# Substitutions in a minibinder against YtxJ

The target was the bacillithiol system redox-active protein YtxJ from Bacteroidota, possibly a single domain of it.

Target sequence: MDFFDFSPSISLEDIEKRSEKRRQIILKHSTRCIISSMALRNLTQCDAEADCWVLDLLNHRELSNEISVRYQITHQSPQIILLHHGEVQLSASHEQITCELLTKDYGQ

Starting binder: GLSYQEMYDIAKEFLKQGKSAEELRERFKNEKAIVFLYANSFLSQLEAGATEEEMEEIVKIFQ

Backbone model:
């Protein structure tokens, strides 16, 4: 899995377009929260085919709100939102953020 | 590549020097983005008052 720092210079439309070729994950990350840091570490260990956009919630409150409004997903931290072909496939929060969720499409 | 301990040690130095997250991003500009993302998380936790003992335990668990 490849990781990117999600800054306001990247739009949600850009991420949706990228999701036509490769699954895109938005990770809402609280840099001051150990649970959120553990979620990032768990994803770092994950051998899933995806790009992960890490959103620093401390510094990007407006983008976090835009994500919740656009996808109609109640904000939580940490939280992943998986996009493929421009559509939300799943979301998960807190300790439910696991590599298994990202690899379930094979043999399930 | 950089270990979690090395990322943490740099974050500690940045805290001591009063350096910003943007300066930390510049320090890691030639590394993979995940390196900055971890180091910034460590810096932010230290800025919020995490003790050195707490951070050392976290870094060991990440190893």
């Amino acid at each position: 899995m490849d990781f990117f720092d999600f800054s306001p210079s990247i739009s949600l439309e850009d991420i949706e377009k990228r999701s036509e070729k490769r699954r895109q994950i938005i990770l809402k990350h609280s840099t001051r929260c150990i649970i959120s840091s553990m979620a990032l570490r768990n994803l770092t260990q994950c051998d899933a085919e995806a790009d992960c956009w890490v959103l620093d919630l401390l510094n990007h409150r407006e983008l976090s709100n835009e994500i919740s409004v656009r996808y109609q997903i109640t904000h939580q931290s940490p939280q992943i939102i998986l996009l493929h072909h421009g559509e939300v496939q799943l979301s998960a929060s807190h300790e439910q953020i696991t590599c298994e969720l990202l690899t379930k499409d094979y043999g399930q | 590549g950089l270990s979690y301990q090395e990322m943490y040690d740099i974050a500690k130095e940045f805290l001591k020097q009063g350096k910003s997250a943007e300066e930390l991003r510049e320090r890691f500009k030639n590394e993979k983005a995940i390196v900055f993302l971890y180091a910034n998380s460590f810096l932010s936790q230290l800025e919020a008052g995490a003790t050195e003992e707490e951070m050392e335990e976290i870094v060991k668990i990440f190893q």

All structures and binding effects described here were computed, and none was measured.

## Tyr38 to Phe

The first mutant changed Tyr38, in the binder's third helix, to Phe. The tyrosine lay against target Leu40, Arg41 and Thr44, hydrogen bonding to Thr44 and the Arg41 backbone. Binding was expected to be much weaker than for the starting design, which remained the reference. No reliable complex emerged. The hydroxyl may have helped settle the pose in this particular background.

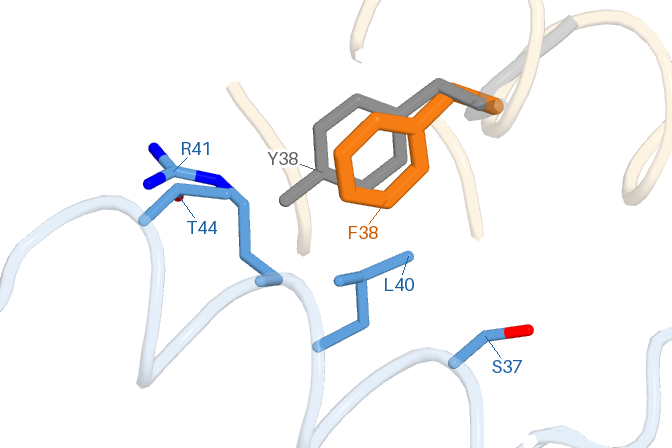
Binder Tyr38 to Phe near target Ser37, Leu40, Arg41 and Thr44, with the old side chain gray, the new one orange and target residues blue. Throughout, dashed lines are the polar contacts of just the one model drawn; the discussion ignores those that don't recur across predictions.

## Glu47 to Trp

Binder Glu47, also in the third helix, only grazed target Arg32. Replacing it with Trp presumably made the binder far inferior to the reference. The model could not place it with confidence. A bulky, neutral ring was perhaps a poor substitute for an acid beside that arginine.

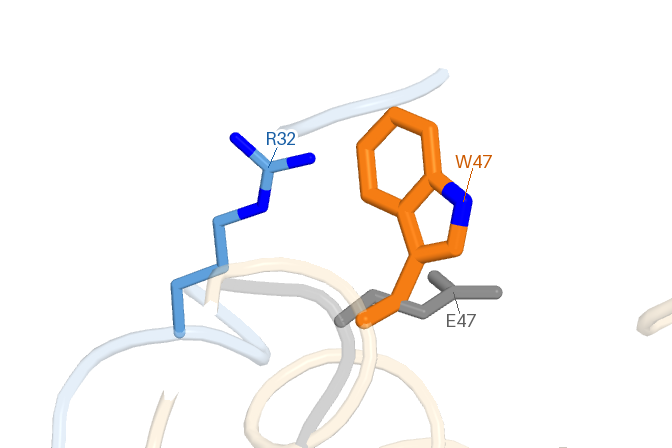
Binder Glu47 to Trp beside target Arg32.

## Arg25 to Val and Glu47 to Trp

This mutant paired Glu47 to Trp with Arg25 to Val, in the binder's second helix, where the arginine formed a salt bridge with target Asp5. The interface was predicted to bind far worse, and its geometry was unresolved. Valine cannot make a salt bridge, but Trp47 had been damaging alone, so the cost of Val25 was unknown.

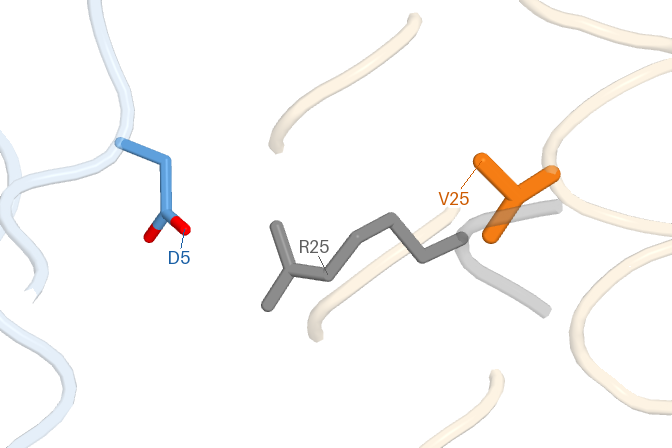
Binder Arg25 to Val with target Asp5.

## Tyr38 to Asn and Gln45 to His

Binder Tyr38, on the target's Leu40–Thr44 patch, became Asn, and Gln45 became His. The glutamine, in the third helix, rested on target Arg32 and hydrogen bonded to Ser37 and the Thr31 backbone. Affinity was estimated to be far below the reference's. With no dependable model of the complex, the two substitutions could not be told apart.

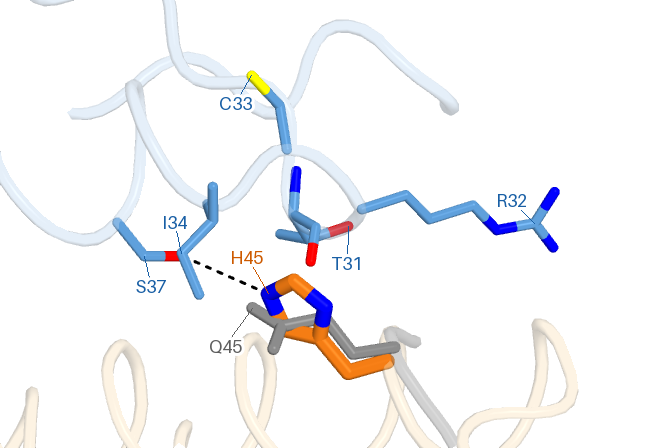
Binder Gln45 to His among target Thr31, Arg32, Cys33, Ile34 and Ser37.

## Glu47 to Asp

Binder Glu47, at the fringe of target Arg32, was shortened to Asp. This mutant was predicted to bind better and became the reference. Asp47 formed a salt bridge with Arg32, while binder Ser44 gave up its hydrogen bond to that residue. The backbone of binder Ile61 also gained a hydrogen bond to target Arg41. The shorter side chain probably presented the same charge in a more useful position.

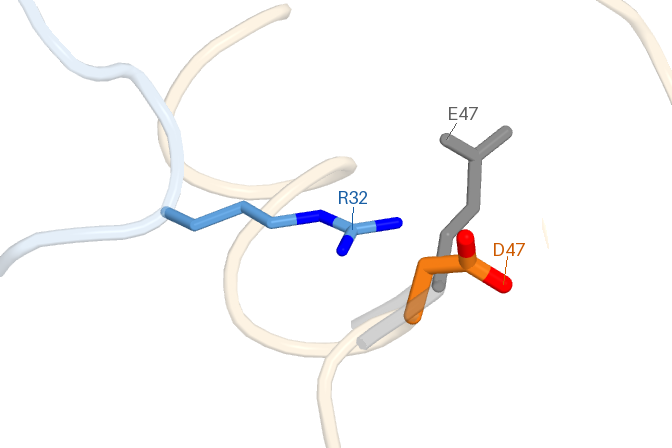
Binder Glu47 to Asp beside target Arg32.

## Gln45 to Ser and Phe62 to Trp

Binder Gln45, which spanned target Thr31, Arg32 and Ser37, became Ser, and Phe62 became Trp. The phenylalanine, in the fourth helix, covered target Ser37, Met38 and Arg41, and its backbone hydrogen bonded to Arg41. This pair came out with much poorer predicted binding.

Trp62 kept the same partners, but Ser45 retained only the bond to the Thr31 backbone. Binder Tyr38 and Ile61 lost hydrogen bonds, despite new packing from binder Ile34 and Met55. Serine's short reach was one plausible cause, and the larger ring shifting the binder was another.

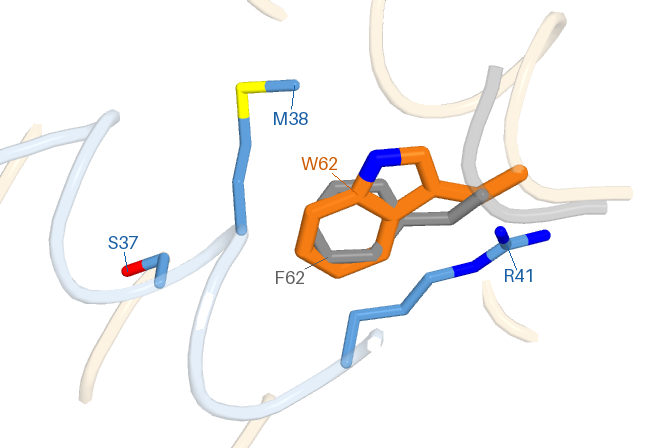
Binder Phe62 to Trp against target Ser37, Met38 and Arg41.

## Arg25 to Lys

Binder Arg25, the salt-bridge partner of target Asp5, became Lys. We would expect much weaker binding than the reference's, and no convincing pose was found. Since the charge was conserved, the interaction likely depended on arginine's reach or on its flat guanidinium group, which can engage both oxygens of a carboxylate.

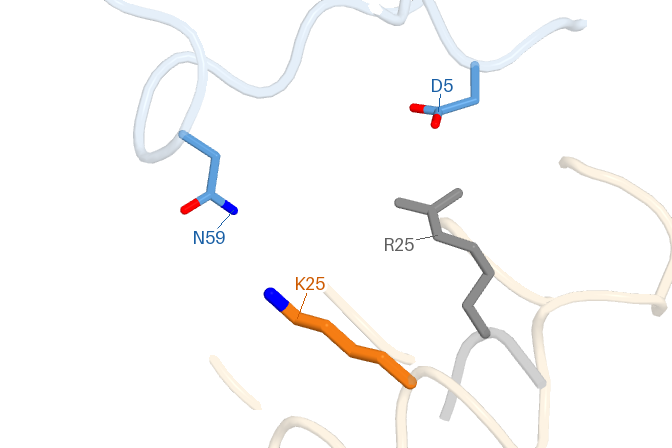
Binder Arg25 to Lys near target Asp5 and Asn59.

## Ala48 to Gly and Phe62 to Leu

Ala48, in the binder's third helix and against target Arg32, became Gly. Binder Phe62, over target Ser37, Met38 and Arg41, became Leu. Together they presumably left the binder far inferior to the reference.

Gly48 hardly reached Arg32, and Leu62 lost Ser37. Binder Tyr38 let go of target Thr44, and new contacts, including a hydrogen bond from binder Asn40 to target Asp56, evidently did not compensate. Both substitutions removed packing surface, and glycine also tends to loosen helices, so either could have been responsible.

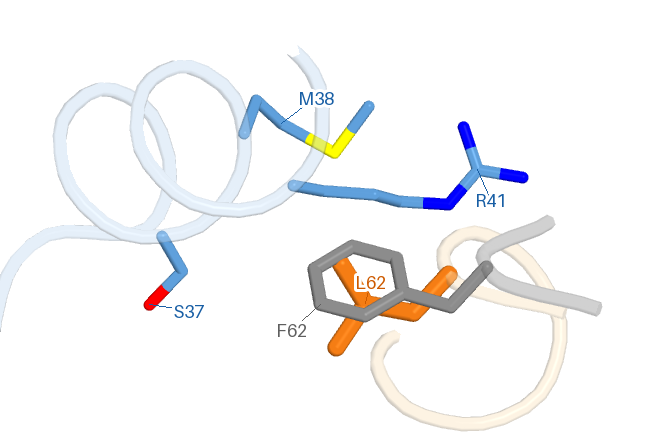
Binder Phe62 to Leu against target Ser37, Met38 and Arg41.

## Leu37 to Lys

Leu37, in the binder's third helix, sat on target strand residues Asp5 and Val54. With Lys there, the modelled interface bound far worse, and the binder had no well-defined placement. Although acidic groups were nearby, the site probably needed a nonpolar side chain against Val54.

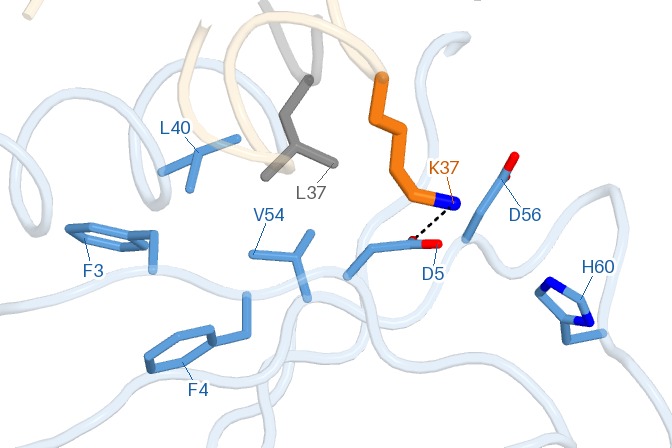
Binder Leu37 to Lys among target Phe3, Phe4, Asp5, Leu40, Val54, Asp56 and His60.

## Ile34 to Tyr

Ile34, early in the binder's third helix, nestled against target Phe3 and Leu40. The Tyr mutant's affinity was estimated to be much lower than the reference's, and its docking was uncertain. A long ring with a polar tip may not have fitted a hydrophobic spot that suited compact isoleucine.

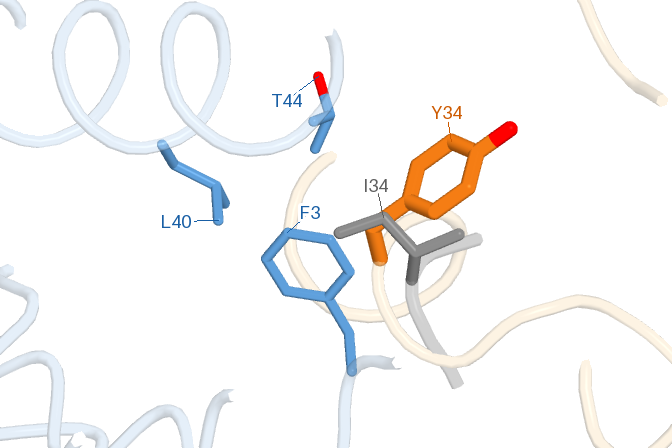
Binder Ile34 to Tyr near target Phe3, Leu40 and Thr44.

## Ala33 to Pro and Ser44 to Ile

Two residues in the binder's third helix changed. Ala33, which brushed target Phe3, Phe4 and Asp5, became Pro. Ser44, which hydrogen bonded to target Thr31 and touched Arg32, became Ile. The prediction was far worse than for the reference, with no trustworthy complex. Proline could have distorted the helix, or isoleucine could have crowded the target loop while removing a hydroxyl.

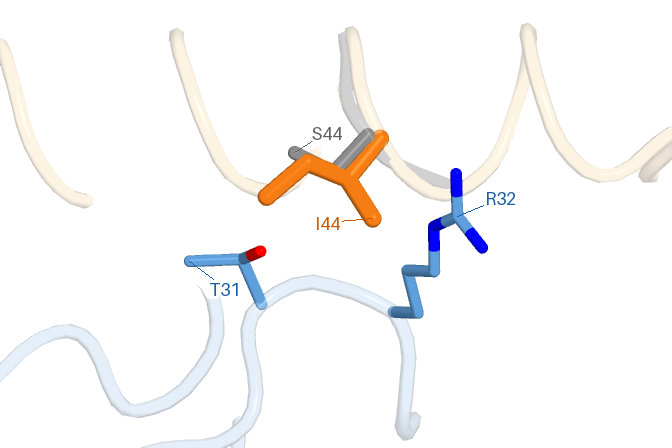
Binder Ser44 to Ile near target Thr31 and Arg32, with the mutant laid onto the earlier design's pose.

## Phe62 to Gln and Gln63 to Glu

Binder Phe62, over target Ser37, Met38 and Arg41, became Gln, and the terminal Gln63, which skimmed Arg41, became Glu. Here the computed binding fell sharply, and no clear pose remained. Loss of the aromatic ring seemed the likelier cause, though the substitutions were not tested separately.

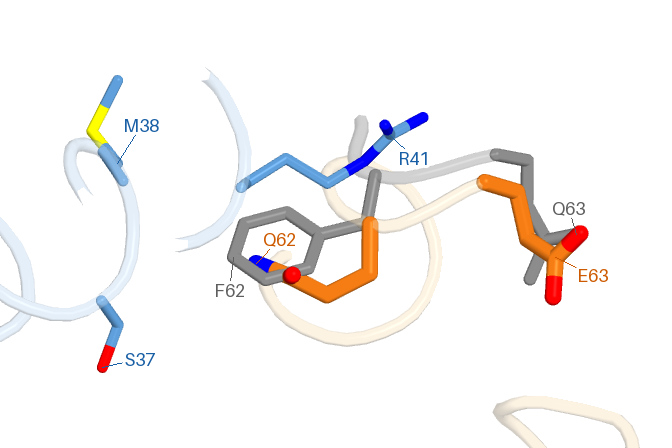
Binder Phe62 to Gln and Gln63 to Glu near target Ser37, Met38 and Arg41.

## Gln45 to Leu and Asp47 to Asn

Binder Gln45, hydrogen bonded to target Thr31 and Ser37, became Leu, while Asp47, paired with target Arg32, became Asn. Binding was expected to be weaker than the reference's. Leu45 leaned on target Arg32 and Cys33 but made no hydrogen bonds, and Asn47 had no lasting contact. Nonpolar packing apparently did not repay the combined loss of polar interactions.

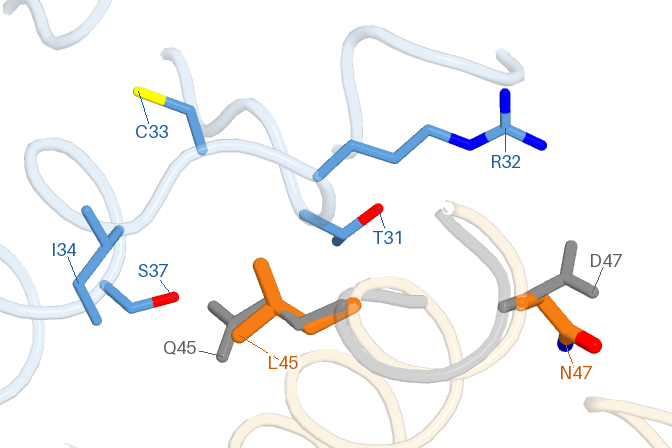
Binder Gln45 to Leu and Asp47 to Asn near target Thr31, Arg32, Cys33, Ile34 and Ser37.

## Leu15 to Tyr and Ile58 to Gln

Leu15, in the binder's first helix and without persistent target contact, became Tyr. Ile58, in its fourth helix and against target Ile34, became Gln. The pair presumably made a superior binder, and this became the reference.

Tyr15 still had no regular partner on the target, and Gln58 still lay against target Ile34. Binder Asp47 actually lost its salt bridge, and Gln45 its bond to the Thr31 backbone. The contacts did not explain the gain, and neither substitution could be credited alone.

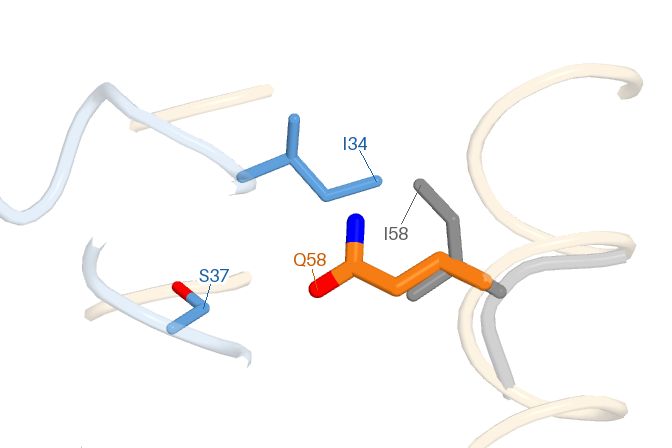
Binder Ile58 to Gln near target Ile34 and Ser37.

## Phe62 to Lys

Binder Phe62, still covering target Ser37, Met38 and Arg41, was changed on its own to Lys. The interface was predicted to bind far worse. Lys62 made no sustained contact, and the binder shifted, with its Tyr4 and Gln58 backbone meeting target Arg41 and its Ile34 reaching Thr44. Lysine probably both lacked the ring's packing surface and was repelled by Arg41.

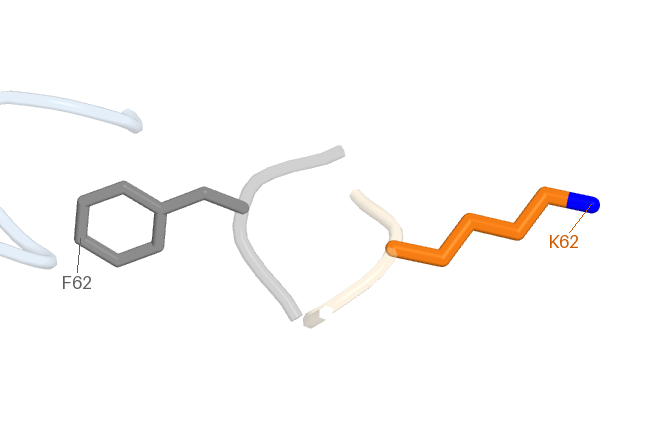
Binder Phe62 to Lys, with the old binder laid onto the new pose and no target residue close enough to draw.

## Ala33 to Leu and Phe62 to Trp

Binder Ala33, at the edge of target Phe3, Phe4 and Asp5, became Leu, and Phe62, on the Ser37–Arg41 patch, became Trp. Estimated affinity was far lower than the reference's, and the complex could not be modelled reliably. Added bulk at either site may have prevented close approach.

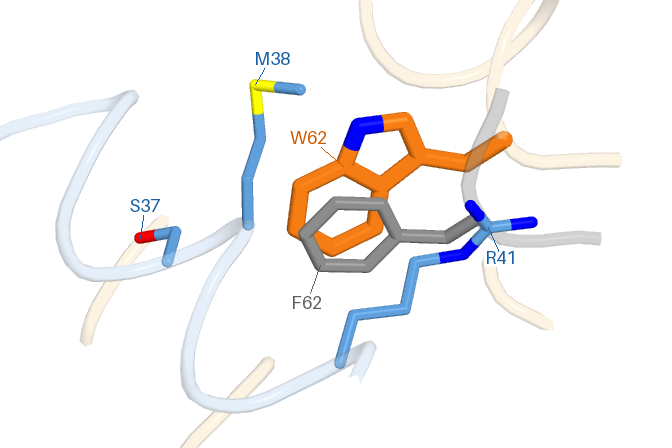
Binder Phe62 to Trp near target Ser37, Met38 and Arg41.

## Tyr38 to Ala

Binder Tyr38, which both contacted and hydrogen bonded to target Leu40, Arg41 and Thr44, was cut back to Ala. The prediction was about equivalent to the reference, which was retained.

Ala38 no longer held onto the target, but binder Tyr4 now met Arg41 and binder Ile34 met Thr44. Binder Ser44 and Ile61 lost packing against target Arg32 and Met38, respectively. Neighbors seemed to cover for the missing ring, suggesting that the tyrosine contributed less here than its contacts implied.

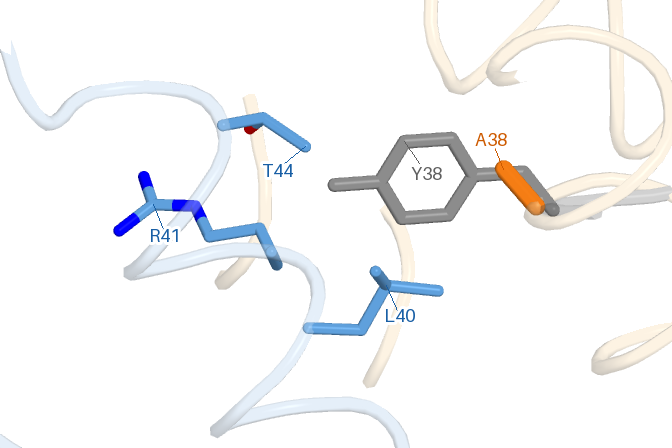
Binder Tyr38 to Ala near target Leu40, Arg41 and Thr44.

## Ile34 to Ala and Ala48 to Pro

Binder Ile34, against target Phe3 and Leu40, became Ala, and binder Ala48, against target Arg32, became Pro. This mutant came out with much worse predicted binding and no settled pose. Alanine could have left the hydrophobic spot unfilled, or proline could have disrupted the third helix.

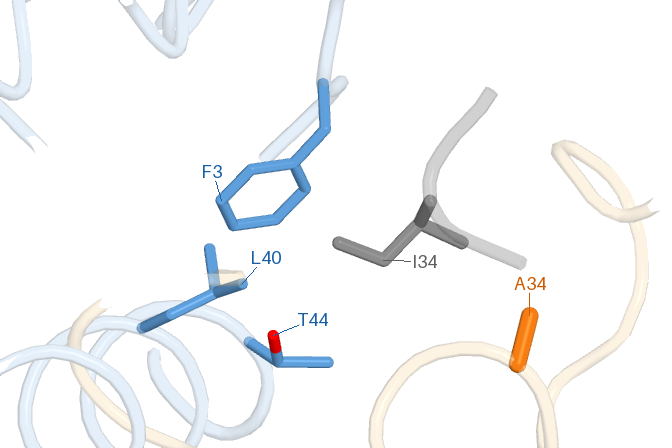
Binder Ile34 to Ala near target Phe3, Leu40 and Thr44, with the mutant laid onto the earlier design's pose.

## Tyr38 to Phe with Tyr15, Asp47 and Gln58

Binder Tyr38, hydrogen bonded to target Thr44 and the backbone of Leu40 and Arg41, was again changed to Phe, now in the updated reference. We would expect stronger binding from this mutant, and it was carried forward.

Phe38 kept the packing against those residues without the hydrogen bonds, and binder Ile34 extended to Thr44. The hydroxyl may have cost as much to bury as its bonds returned, or more. The same substitution had been strongly unfavorable in the starting design, so its effect depended on the background, for reasons the contacts did not reveal.

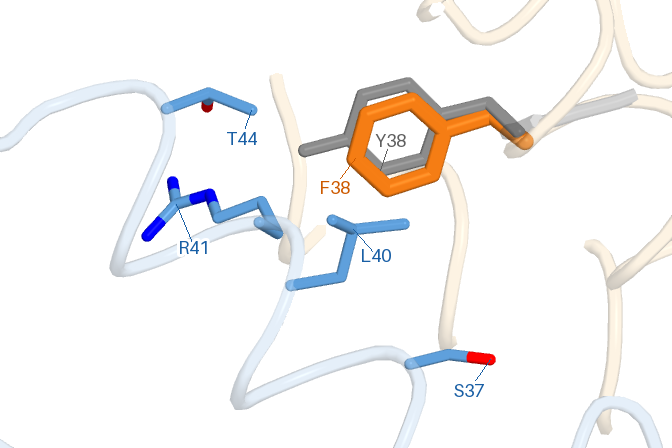
Binder Tyr38 to Phe near target Ser37, Leu40, Arg41 and Thr44.

## What the target wants from a binder

The best design carried Leu15 to Tyr, Tyr38 to Phe, Glu47 to Asp and Ile58 to Gln. It had a confidently modelled interface and was predicted to bind far better than the starting design.

Final binder: GLSYQEMYDIAKEFYKQGKSAEELRERFKNEKAIVFLFANSFLSQLDAGATEEEMEEQVKIFQ

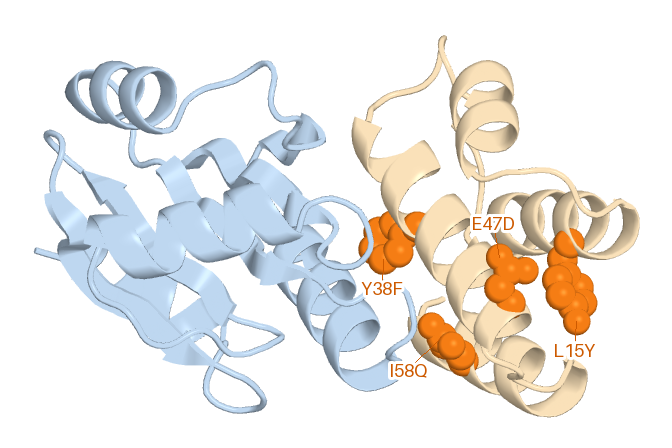
The final complex, with the target pale blue, the binder pale orange and side chains that differ from the start as orange spheres.

The predictions favored well-fitted nonpolar side chains: binder Ile34 against target Phe3, Leu40 and Thr44, Leu37 against Val54, and Phe62 over Ser37, Met38 and Arg41. Binder position 38 did best as Phe, but only once the other substitutions were present.

Among polar residues, they favored binder Arg25 opposite target Asp5, and Asp over Glu at 47 near target Arg32, although that salt bridge did not persist. Binder Ser44, Gln45 and Ala48 lined the target's Thr31–Arg32 loop and seemed worth keeping, though they were only ever changed alongside other residues. Binder Asn40 and Ser41 hydrogen bonded to target Asp56 and His29, respectively, but were never varied. Tyr15 and Gln58 were supported only as a pair.

The predictions argued against Lys at binder positions 25, 37 or 62, Tyr at 34 and Trp at 47. Every mutant that replaced Phe62, or put Pro or Gly into the third helix, was also predicted to bind far worse, though most of these carried a second substitution.